# Mutating an antibody against HET-E-1

The binder, an antibody Fv, covers a patch of strands and adjoining loops on vegetative incompatibility protein HET-E-1 from Ceratocystis lukuohia, possibly a single domain of it. All structures and binding effects here are computed, not observed.

Target: MPPQTWLSKEEETKRHQAEVENTLPGTLVAYSDGSKDASGNAGAGWAIIEDGATREVYHIALGKWMEVADADAVGALEATKRATACEGAREIRLCLDNRGVVDRLRNAATKNSTSEESVDETRRILKVWADKTPGRLARVL

Starting binder: VH: EVQLQQSGAELVKPGASVKLSCTSSGFTSINSSIQWVKQRPEEGLEWIGRILLSSRDTKYDPKFQGKATITVDTSSNTAYLQLNSLTSEDTALYYCTRTSRSIPAGFGYWGQGTLVTVSA VL: DIQMTQSPASLSASVGETVTITCRASGNIIRLLSWFQQKQGKSPQLLVYSASNLADGVPSRFSGSGSGTQYSLKINSLQPEDFGTYYCQHIVSPPYTFGGGTKLEIK

Structure prediction before any mutation:
């Protein structure tokens, strides 16, 4: 099965706004966020939303050497691992606030990044997941 | 046009129960969460609880455990809030509000509110 | 349980000014935060979801930002129709608590 075509953030927003709410089961929305605390410790958190409610929340410590952009990429990877492990999911929407990470997930030919490994693995996991079952859809927003 | 229509104002006595309704129109999906929110006169918003339309799973703020019961009838697209053992502290506006598939992490649709007045 | 501390509780500003309202969470809410506006006698209306996404029809002078435990709503070039009370809410885990509100009065 060919890989799913990625939509731009603008196209995804318009599609969501134009669609009447429907009964498609198994839509997971994954949020992630990289951050540093007041002491400079980096971390990543993520949440899985299903049926309009939080299903899972996780946090991980990443140490003082990691930039926030790198923490964002690790968060996206871990959220993707959790979402793709959920049984019955037919659509995953990966919602990220880091434009650089979103752009790299949408475009294979991106510029150098200190987070390339996490982004590459995220892209690979989503592709494998979508290809395993007809009708699966992976989106990055 | 999507709407949440709430039932009319209630004037009730202490110790009684009341059941408020919130009917959705213009939605075709059960992949949503409905929450109920209390607002006493000139006060802020208090979260009561929410129900997932697909699974009927409920969660409540501990302050409302035993006070409030949230249910839904999906055949009529109506959610309900039952309030038991009413006291004057239950006098408030009660809002229902709902997510949608297009904005699953935000409560974008609000009912007009139902005033419950508890008076001896 | 995650508590939301919203500040300031009230604010007066003139038309054309820029104002900022803040919410602090007692734990990481991973940008799962909404901002609402409530005009007197009306239901709350969603302005921002997921910390920084504007709801449909919301003027671009509104913007949300933040991560972790610190979040802000900024209103540029304040207009007369912007007065009212603003609330934040998180949805990271039940209870989905609200901030205490910020009453914005226009001078």
């Amino acid at each position: 099965m060919p890989p799913q075509t990625w939509l731009s953030k603008e196209e995804e927003t318009k599609r969501h706004q134009a669609e009447v709410e429907n009964t498609l089961p198994g839509t997971l929305v994954a949020y992630s966020d990289g951050s540093k605390d007041a002491s400079g410790n980096a971390g990543a958190g993520w949440a899985i939303i299903e049926d309009g409610a939080t299903r899972e929340v996780y946090h991980i410590a990443l140490g003082k050497w990691m930039e926030v952009a790198d923490a964002d990429a690790v968060g996206a990877l871990e959220a993707t691992k959790r979402a793709t492990a959920c049984e019955g999911a037919r659509e995953i929407r990966l919602c990220l606030d880091n434009r650089g990470v979103v752009d790299r997930l949408r475009n294979a030919a991106t510029k150098n990044s200190t987070s390339e490994e996490s982004v590459d693995e995220t892209r690979r996991i989503l592709k494998v997941w979508a290809d395993k079952t007809p009708g699966r859809l992976a989106r990055v927003l | 046009e999507v709407q949440l229509q709430q039932s009319g104002a209630e004037l009730v006595k202490p110790g009684a129960s009341v059941k408020l309704s919130c009917t959705s129109s213009g939605f075709t999906s059960i992949n949503s969460s409905i929450q109920w929110v209390k607002q006493r006169p000139e006060e802020g918003l208090e979260w009561i609880g929410r129900i997932l339309l697909s699974s009927r799973d409920t969660k409540y703020d501990p302050k409302f455990q035993g006070k409030a019961t949230i249910t839904v009838d999906t055949s009529s697209n109506t959610a309900y809030l039952q309030l038991n053992s009413l006291t004057s502290e239950d006098t408030a506006l009660y809002y229902c509000t709902r997510t949608s598939r297009s904005i699953p992490a935000g409560f974008g649709y609000w009912g007009q509110g139902t005033l419950v007045t508890v008076s001896a | 349980d995650i508590q939301m501390t919203q500040s300031p509780a009230s604010l007066s500003a003139s038309v054309g000014e820029t104002v900022t309202i803040t919410c602090r969470a007692s734990g990481n809410i991973i940008r799962l935060l909404s901002w609402f506006q409530q005009k007197q006698g009306k239901s709350p209306q969603l302005l921002v979801y997921s910390a920084s996404n504007l709801a449909d029809g919301v003027p671009s002078r509104f913007s949300g930002s933040g991560s972790g435990t610190q979040y802000s709503l900024k209103i540029n070039s304040l207009q007369p129709e912007d007065f009212g009370t603003y609330y934040c809410q998180h949805i990271v885990s039940p209870p989905y608590t609200f901030g205490g509100g910020t009453k914005l009065e226009i001078k």

H: and L: mark the binder's heavy and light chains, each numbered sequentially; unprefixed residue numbers are the target's. Each trial mutates the template, the best design so far.

## Trial 1: glycine in place of H:Ser102, valine in place of H:Pro104

Problem: With this pair, would the binder be predicted to hold the target more firmly?

Solution: No, about as firmly as before. In CDR-H3, the serine grazes His16 and Glu21, and the proline rests on Val29. Both mutations should loosen the loop, but the variant's position is uncertain. The template stays.

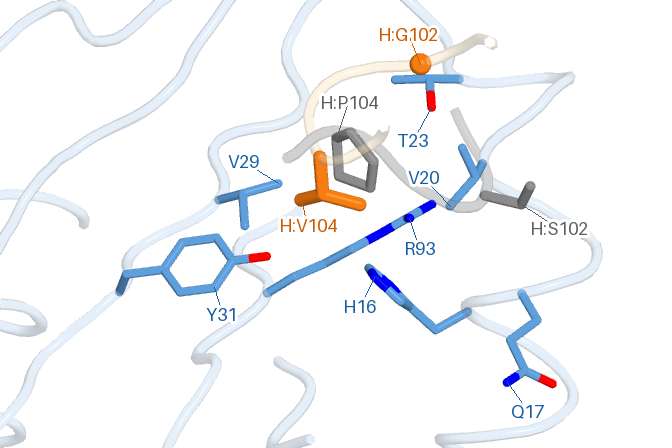
Glycine in place of H:Ser102 and valine in place of H:Pro104 near His16 and Val29, with old side chains gray, new ones orange and target residues blue. Dashes in these pictures mark polar contacts in a single prediction; the description keeps to bonds found in a majority of the models.

## Trial 2: leucine in place of L:Ile30

Problem: What is the predicted effect on binding?

Solution: Neutral. This CDR-L1 residue keeps Gly45 and Trp46 and trades Ser32 for Ala47, while L:Asn28 leaves His59. Either aliphatic shape seems to fit. Isoleucine remains.

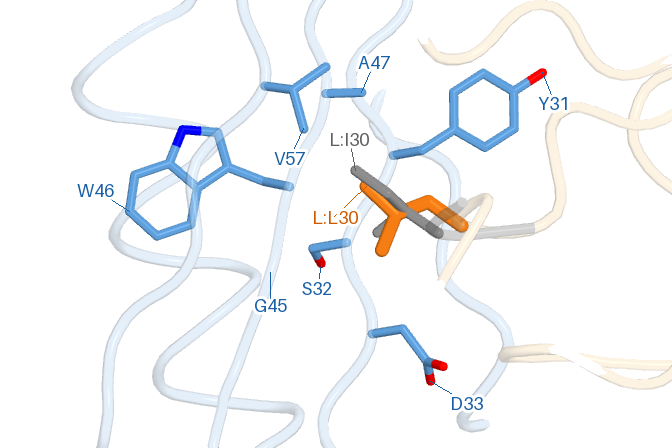
Leucine in place of L:Ile30, near Gly45, Trp46 and Ala47.

## Trial 3: alanine in place of H:Gly106

Problem: Is the modelled binder better, worse or equivalent?

Solution: Equivalent. Neither residue steadily touches the target from this CDR-H3 position. L:Arg31 loses its salt bridge to Asp97 at no evident cost. Glycine stays.

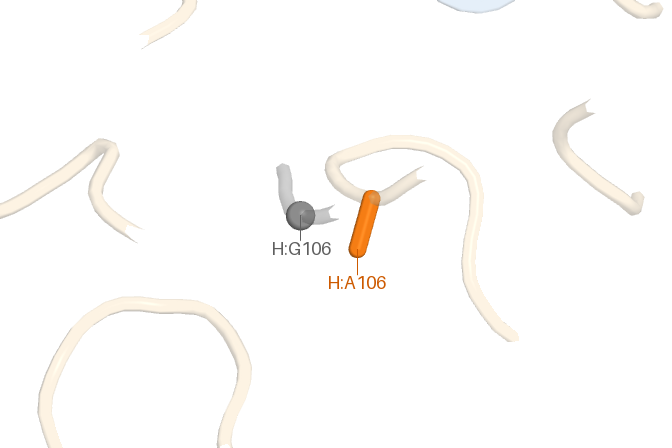
Alanine in place of H:Gly106, with no target residue close enough to draw.

## Trial 4: phenylalanine in place of H:Asn31, asparagine in place of H:Ala105

Problem: Is this a predicted gain-of-affinity pair?

Solution: No, it reduces predicted affinity. H:Asn31 in CDR-H1 hydrogen-bonds to the Leu24 backbone, which a phenyl ring cannot do, and H:Ala105 in CDR-H3 lies against Tyr31. The variant has no reliable placement, and either mutation could be responsible. Both are dropped.

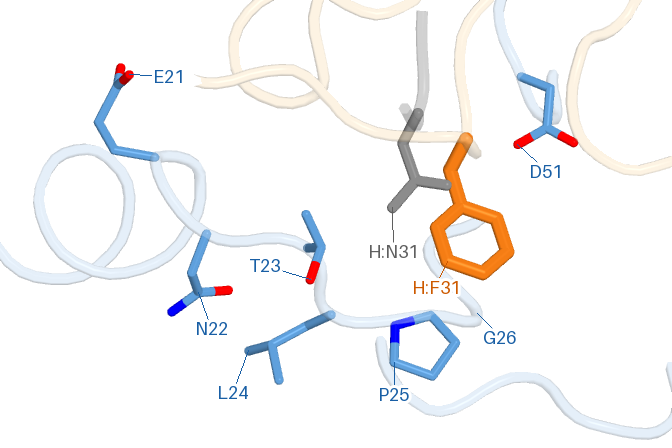
Phenylalanine in place of H:Asn31, near Leu24 and Pro25.

## Trial 5: phenylalanine in place of L:Tyr96

Problem: Is binding predicted to suffer?

Solution: Yes, modelled binding declines. This CDR-L3 tyrosine only brushes Ala53 and Thr54, and the variant's pose is unresolved. The missing hydroxyl may matter, though these contacts do not show why. Tyrosine stays.

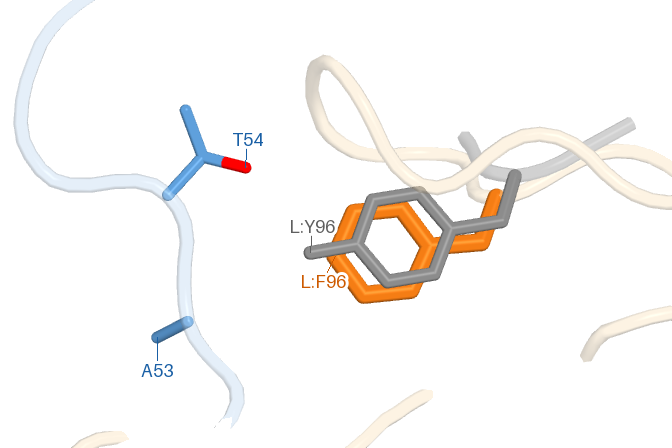
Phenylalanine in place of L:Tyr96, near Ala53 and Thr54.

## Trial 6: leucine in place of H:Ser33

Problem: Does this variant gain or lose predicted affinity?

Solution: It loses predicted affinity. The CDR-H1 serine sits against Gly52, where leucine may be too bulky, although no dependable pose confirms this. Serine stays.

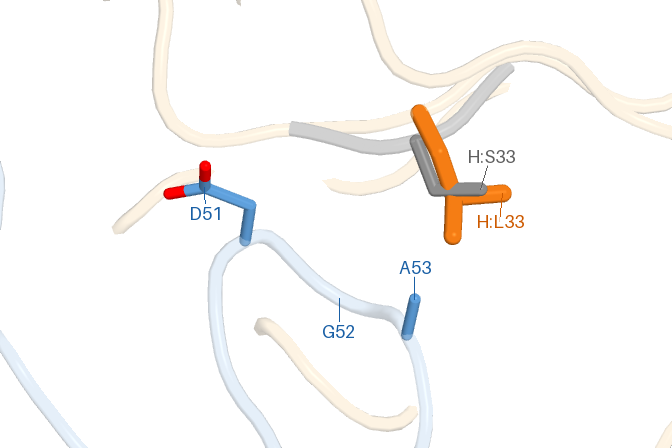
Leucine in place of H:Ser33, near Asp51 and Gly52.

## Trial 7: glutamine in place of H:Arg101

Problem: Would the modelled binder hold on more firmly?

Solution: Yes, more firmly. The CDR-H3 arginine touches Glu21, Asn22 and Leu24 but brings positive charge close to Arg93. Neutral glutamine keeps the backbone hydrogen bond to Arg93 and bonds to the Leu24 backbone, plausibly relieving repulsion. H:Ser33 gains a bond to the Gly52 backbone, while L:Arg31 loses its Asp97 salt bridge. This becomes the template.

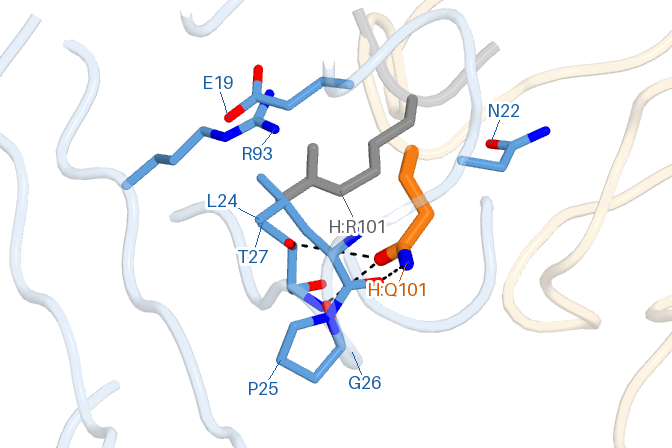
Glutamine in place of H:Arg101, near Leu24 and Arg93.

## Trial 8: glutamate in place of H:Ser29

Problem: How does predicted binding respond?

Solution: Negative. This CDR-H1 serine just reaches Asn22. Glutamate might be repelled by nearby Glu19 and Glu21, but its placement is uncertain. The template stands.

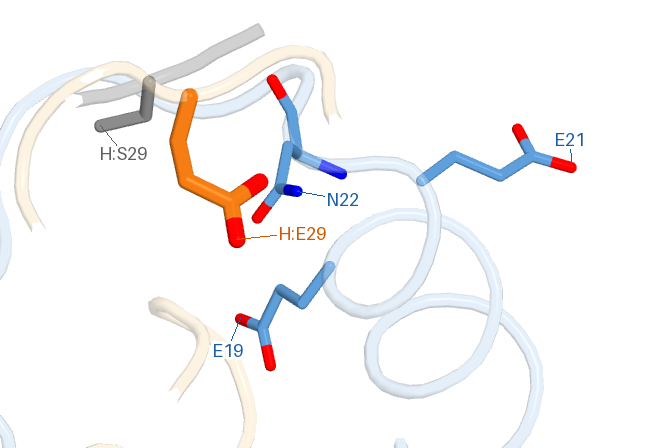
Glutamate in place of H:Ser29, laid onto the template's pose near Glu19, Glu21 and Asn22.

## Trial 9: isoleucine in place of L:Leu32

Problem: Is the prediction better, worse or equivalent?

Solution: Equivalent. Both isomers press on Tyr31 and Ile49 from CDR-L1, apparently supplying similar hydrophobic cover. L:Ile30 exchanges His59 for Tyr31. Leucine stays.

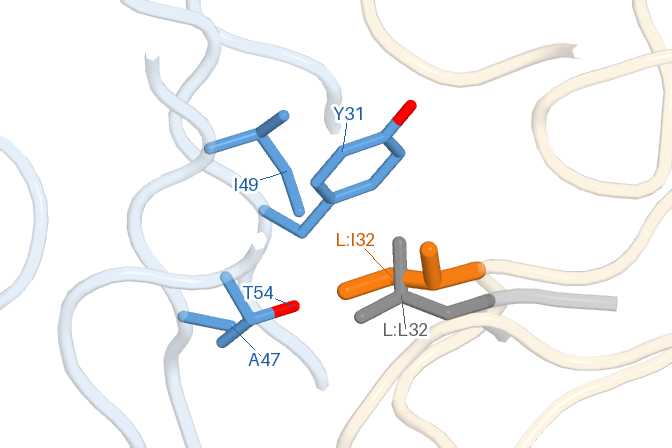
Isoleucine in place of L:Leu32, near Tyr31 and Ile49.

## Trial 10: alanine in place of L:Tyr49

Problem: Is this a predicted gain-of-affinity substitution?

Solution: No, computed affinity is unchanged. Neither residue makes lasting target contact from this framework position. L:Arg31 regains its Asp97 salt bridge and L:Ile30 leaves His59. The mutation is not kept.

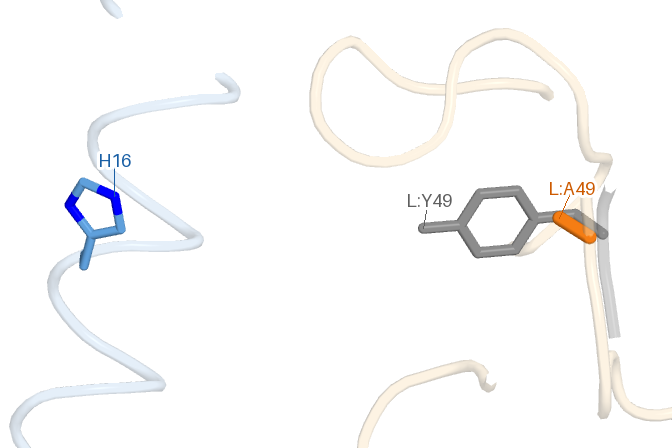
Alanine in place of L:Tyr49, with His16.

## Trial 11: phenylalanine in place of H:Ala105, histidine in place of L:Arg31

Problem: Is predicted binding lost with this pair?

Solution: Yes, modelled binding declines sharply. L:Arg31 in CDR-L1 bonds to the Ser32 and Cys95 backbones and forms a salt bridge with Asp33. Shorter, mostly neutral histidine probably cannot match that, and phenylalanine may crowd Tyr31, which the alanine touches. No trustworthy pose emerges, and the two effects cannot be separated. Neither is kept.

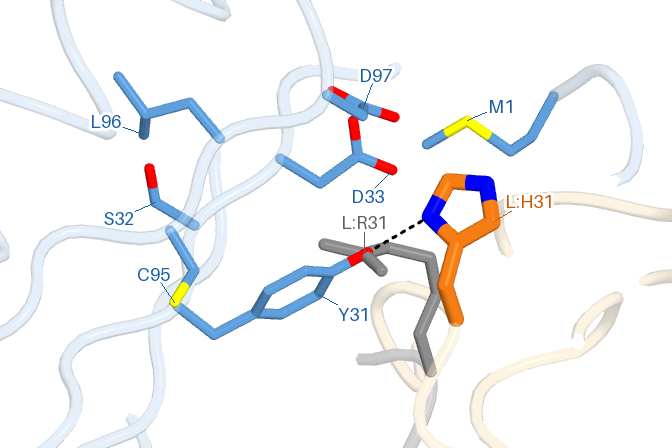
Histidine in place of L:Arg31, near Ser32, Asp33 and Cys95.

## Trial 12: tyrosine in place of L:Ile30

Problem: Is this variant expected to gain or lose affinity?

Solution: It loses much of its predicted affinity. Isoleucine nestles against Gly45, Trp46 and His59. The variant cannot be placed reliably, but since leucine is tolerated, the ring is probably too large. Isoleucine stays.

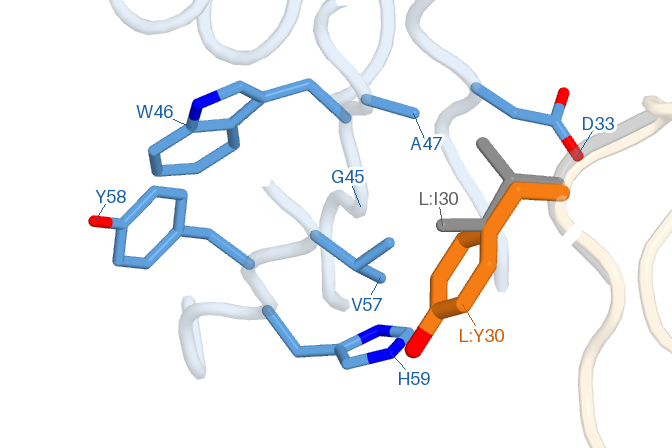
Tyrosine in place of L:Ile30, laid onto the template's pose near Gly45, Trp46 and His59.

## Trial 13: glutamine in place of H:Thr28, histidine in place of L:Arg31

Problem: Would this pair be predicted to grip more firmly?

Solution: No, less firmly. H:Thr28 in CDR-H1 only skims Glu21 and Asn22, so losing the well-connected arginine is the likelier cause. Neither mutation is isolated, however, and the pose is unclear. Both are dropped.

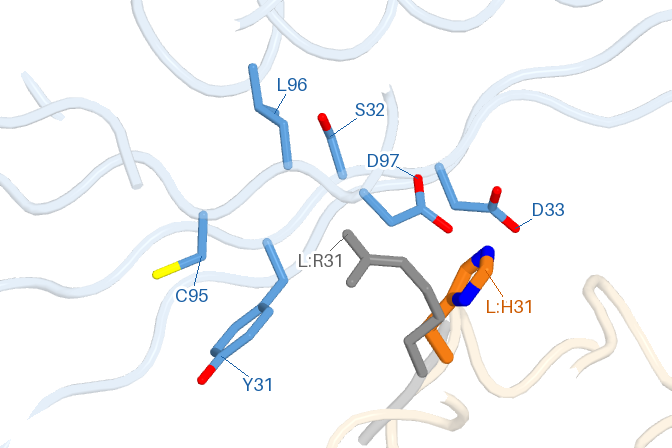
Histidine in place of L:Arg31, near Asp33 and Asp97.

## Trial 14: arginine in place of H:Ser54, histidine in place of L:Val92

Problem: What is the pair's computed effect on binding?

Solution: Positive. In CDR-H2, serine's hydrogen bond to Asp51 gives way to a salt bridge and packing on Pro25. In CDR-L3, histidine keeps valine's Val57 contact and hydrogen-bonds to His59 and, through its backbone, Thr54. H:Leu52 leaves Ala53. Either mutation or both may help, and both enter the template.

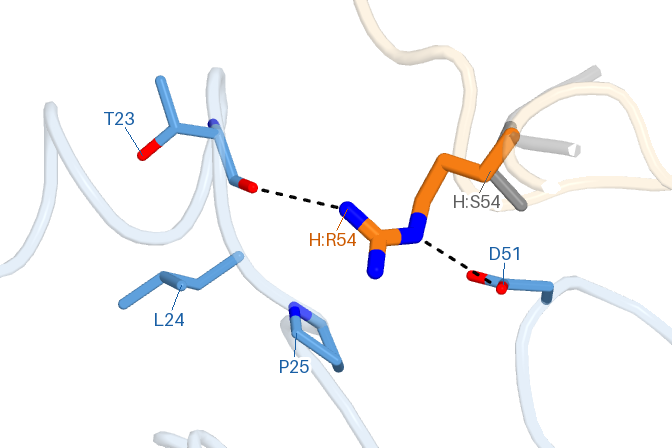
Arginine in place of H:Ser54, near Pro25 and Asp51.

## Trial 15: tyrosine in place of L:Arg31

Problem: Is the modelled binder better, worse or equivalent?

Solution: Worse. Tyrosine touches Tyr31 and hydrogen-bonds to Asp33 and Asp97, but gives up arginine's bonds to the Ser32 and Cys95 backbones. H:Arg54 also leaves Pro25. As the histidine variants suggest, this acidic spot seems to prefer a long, positive donor. Arginine stays.

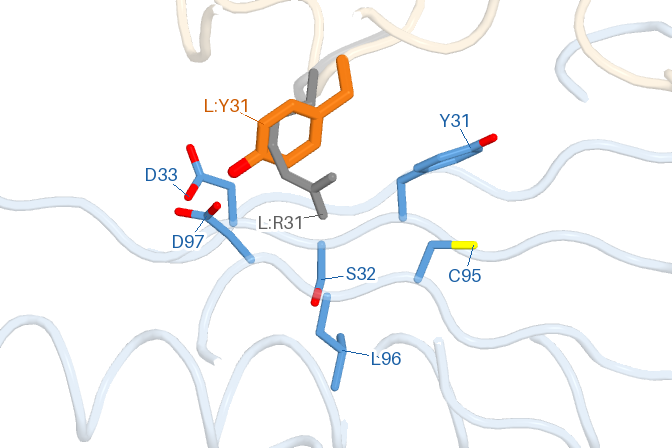
Tyrosine in place of L:Arg31, near Tyr31, Asp33 and Asp97.

## Trial 16: glycine in place of L:Ile91

Problem: Is this a predicted gain-of-affinity substitution?

Solution: Yes, computed affinity improves. The CDR-L3 isoleucine's backbone bonds to Thr54, which glycine scarcely reaches, but the binder shifts. H:Arg50 now bonds to the Thr54 backbone, and H:Ser33 switches from the Gly52 backbone to that of Asp51. H:Arg54 leaves Pro25 and H:Ala105 leaves Tyr31. Removing bulk may allow better seating. Glycine is kept.

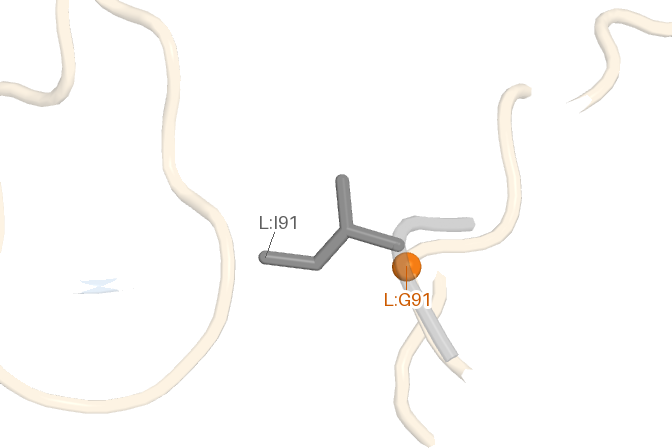
Glycine in place of L:Ile91, with no target residue close enough to draw.

## What the target wants

The best design carries H:Arg54, H:Gln101, L:Gly91 and L:His92. It is predicted to bind far better than the start, with moderate confidence in its interface.

Final binder: VH: EVQLQQSGAELVKPGASVKLSCTSSGFTSINSSIQWVKQRPEEGLEWIGRILLRSRDTKYDPKFQGKATITVDTSSNTAYLQLNSLTSEDTALYYCTRTSQSIPAGFGYWGQGTLVTVSA VL: DIQMTQSPASLSASVGETVTITCRASGNIIRLLSWFQQKQGKSPQLLVYSASNLADGVPSRFSGSGSGTQYSLKINSLQPEDFGTYYCQHGHSPPYTFGGGTKLEIK

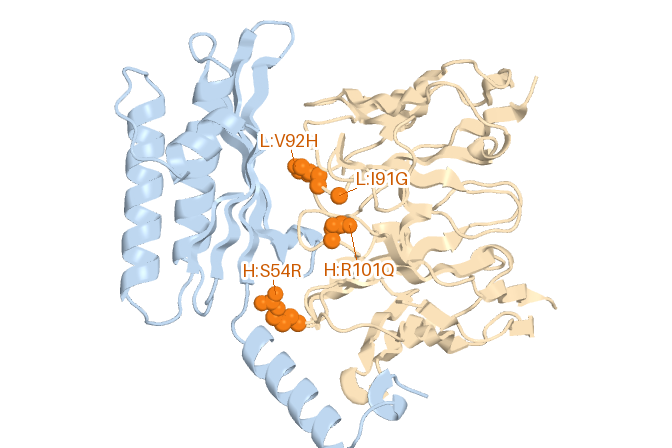
The final complex, target pale blue and binder pale orange, with mutated side chains as orange spheres.

The predictions favor a polar network from Glu50 to Thr54. Small H:Ser33 and positive H:Arg54 meet Asp51, H:Ser55 meets Glu50, and H:Arg50 and L:Tyr96 hydrogen-bond to Thr54, with L:His92 reaching on to His59. They also favor aliphatic side chains at L:30 and L:32 over Tyr31, Gly45 and Trp46, long, positive L:Arg31 beside Asp33 and Asp97, neutral glutamine at H:101 and glycine at L:91.

They disfavor rings at L:30 and L:31, bulk at H:33, glutamate at H:29, positive charge close to Arg93, and removing the hydroxyl of L:Tyr96.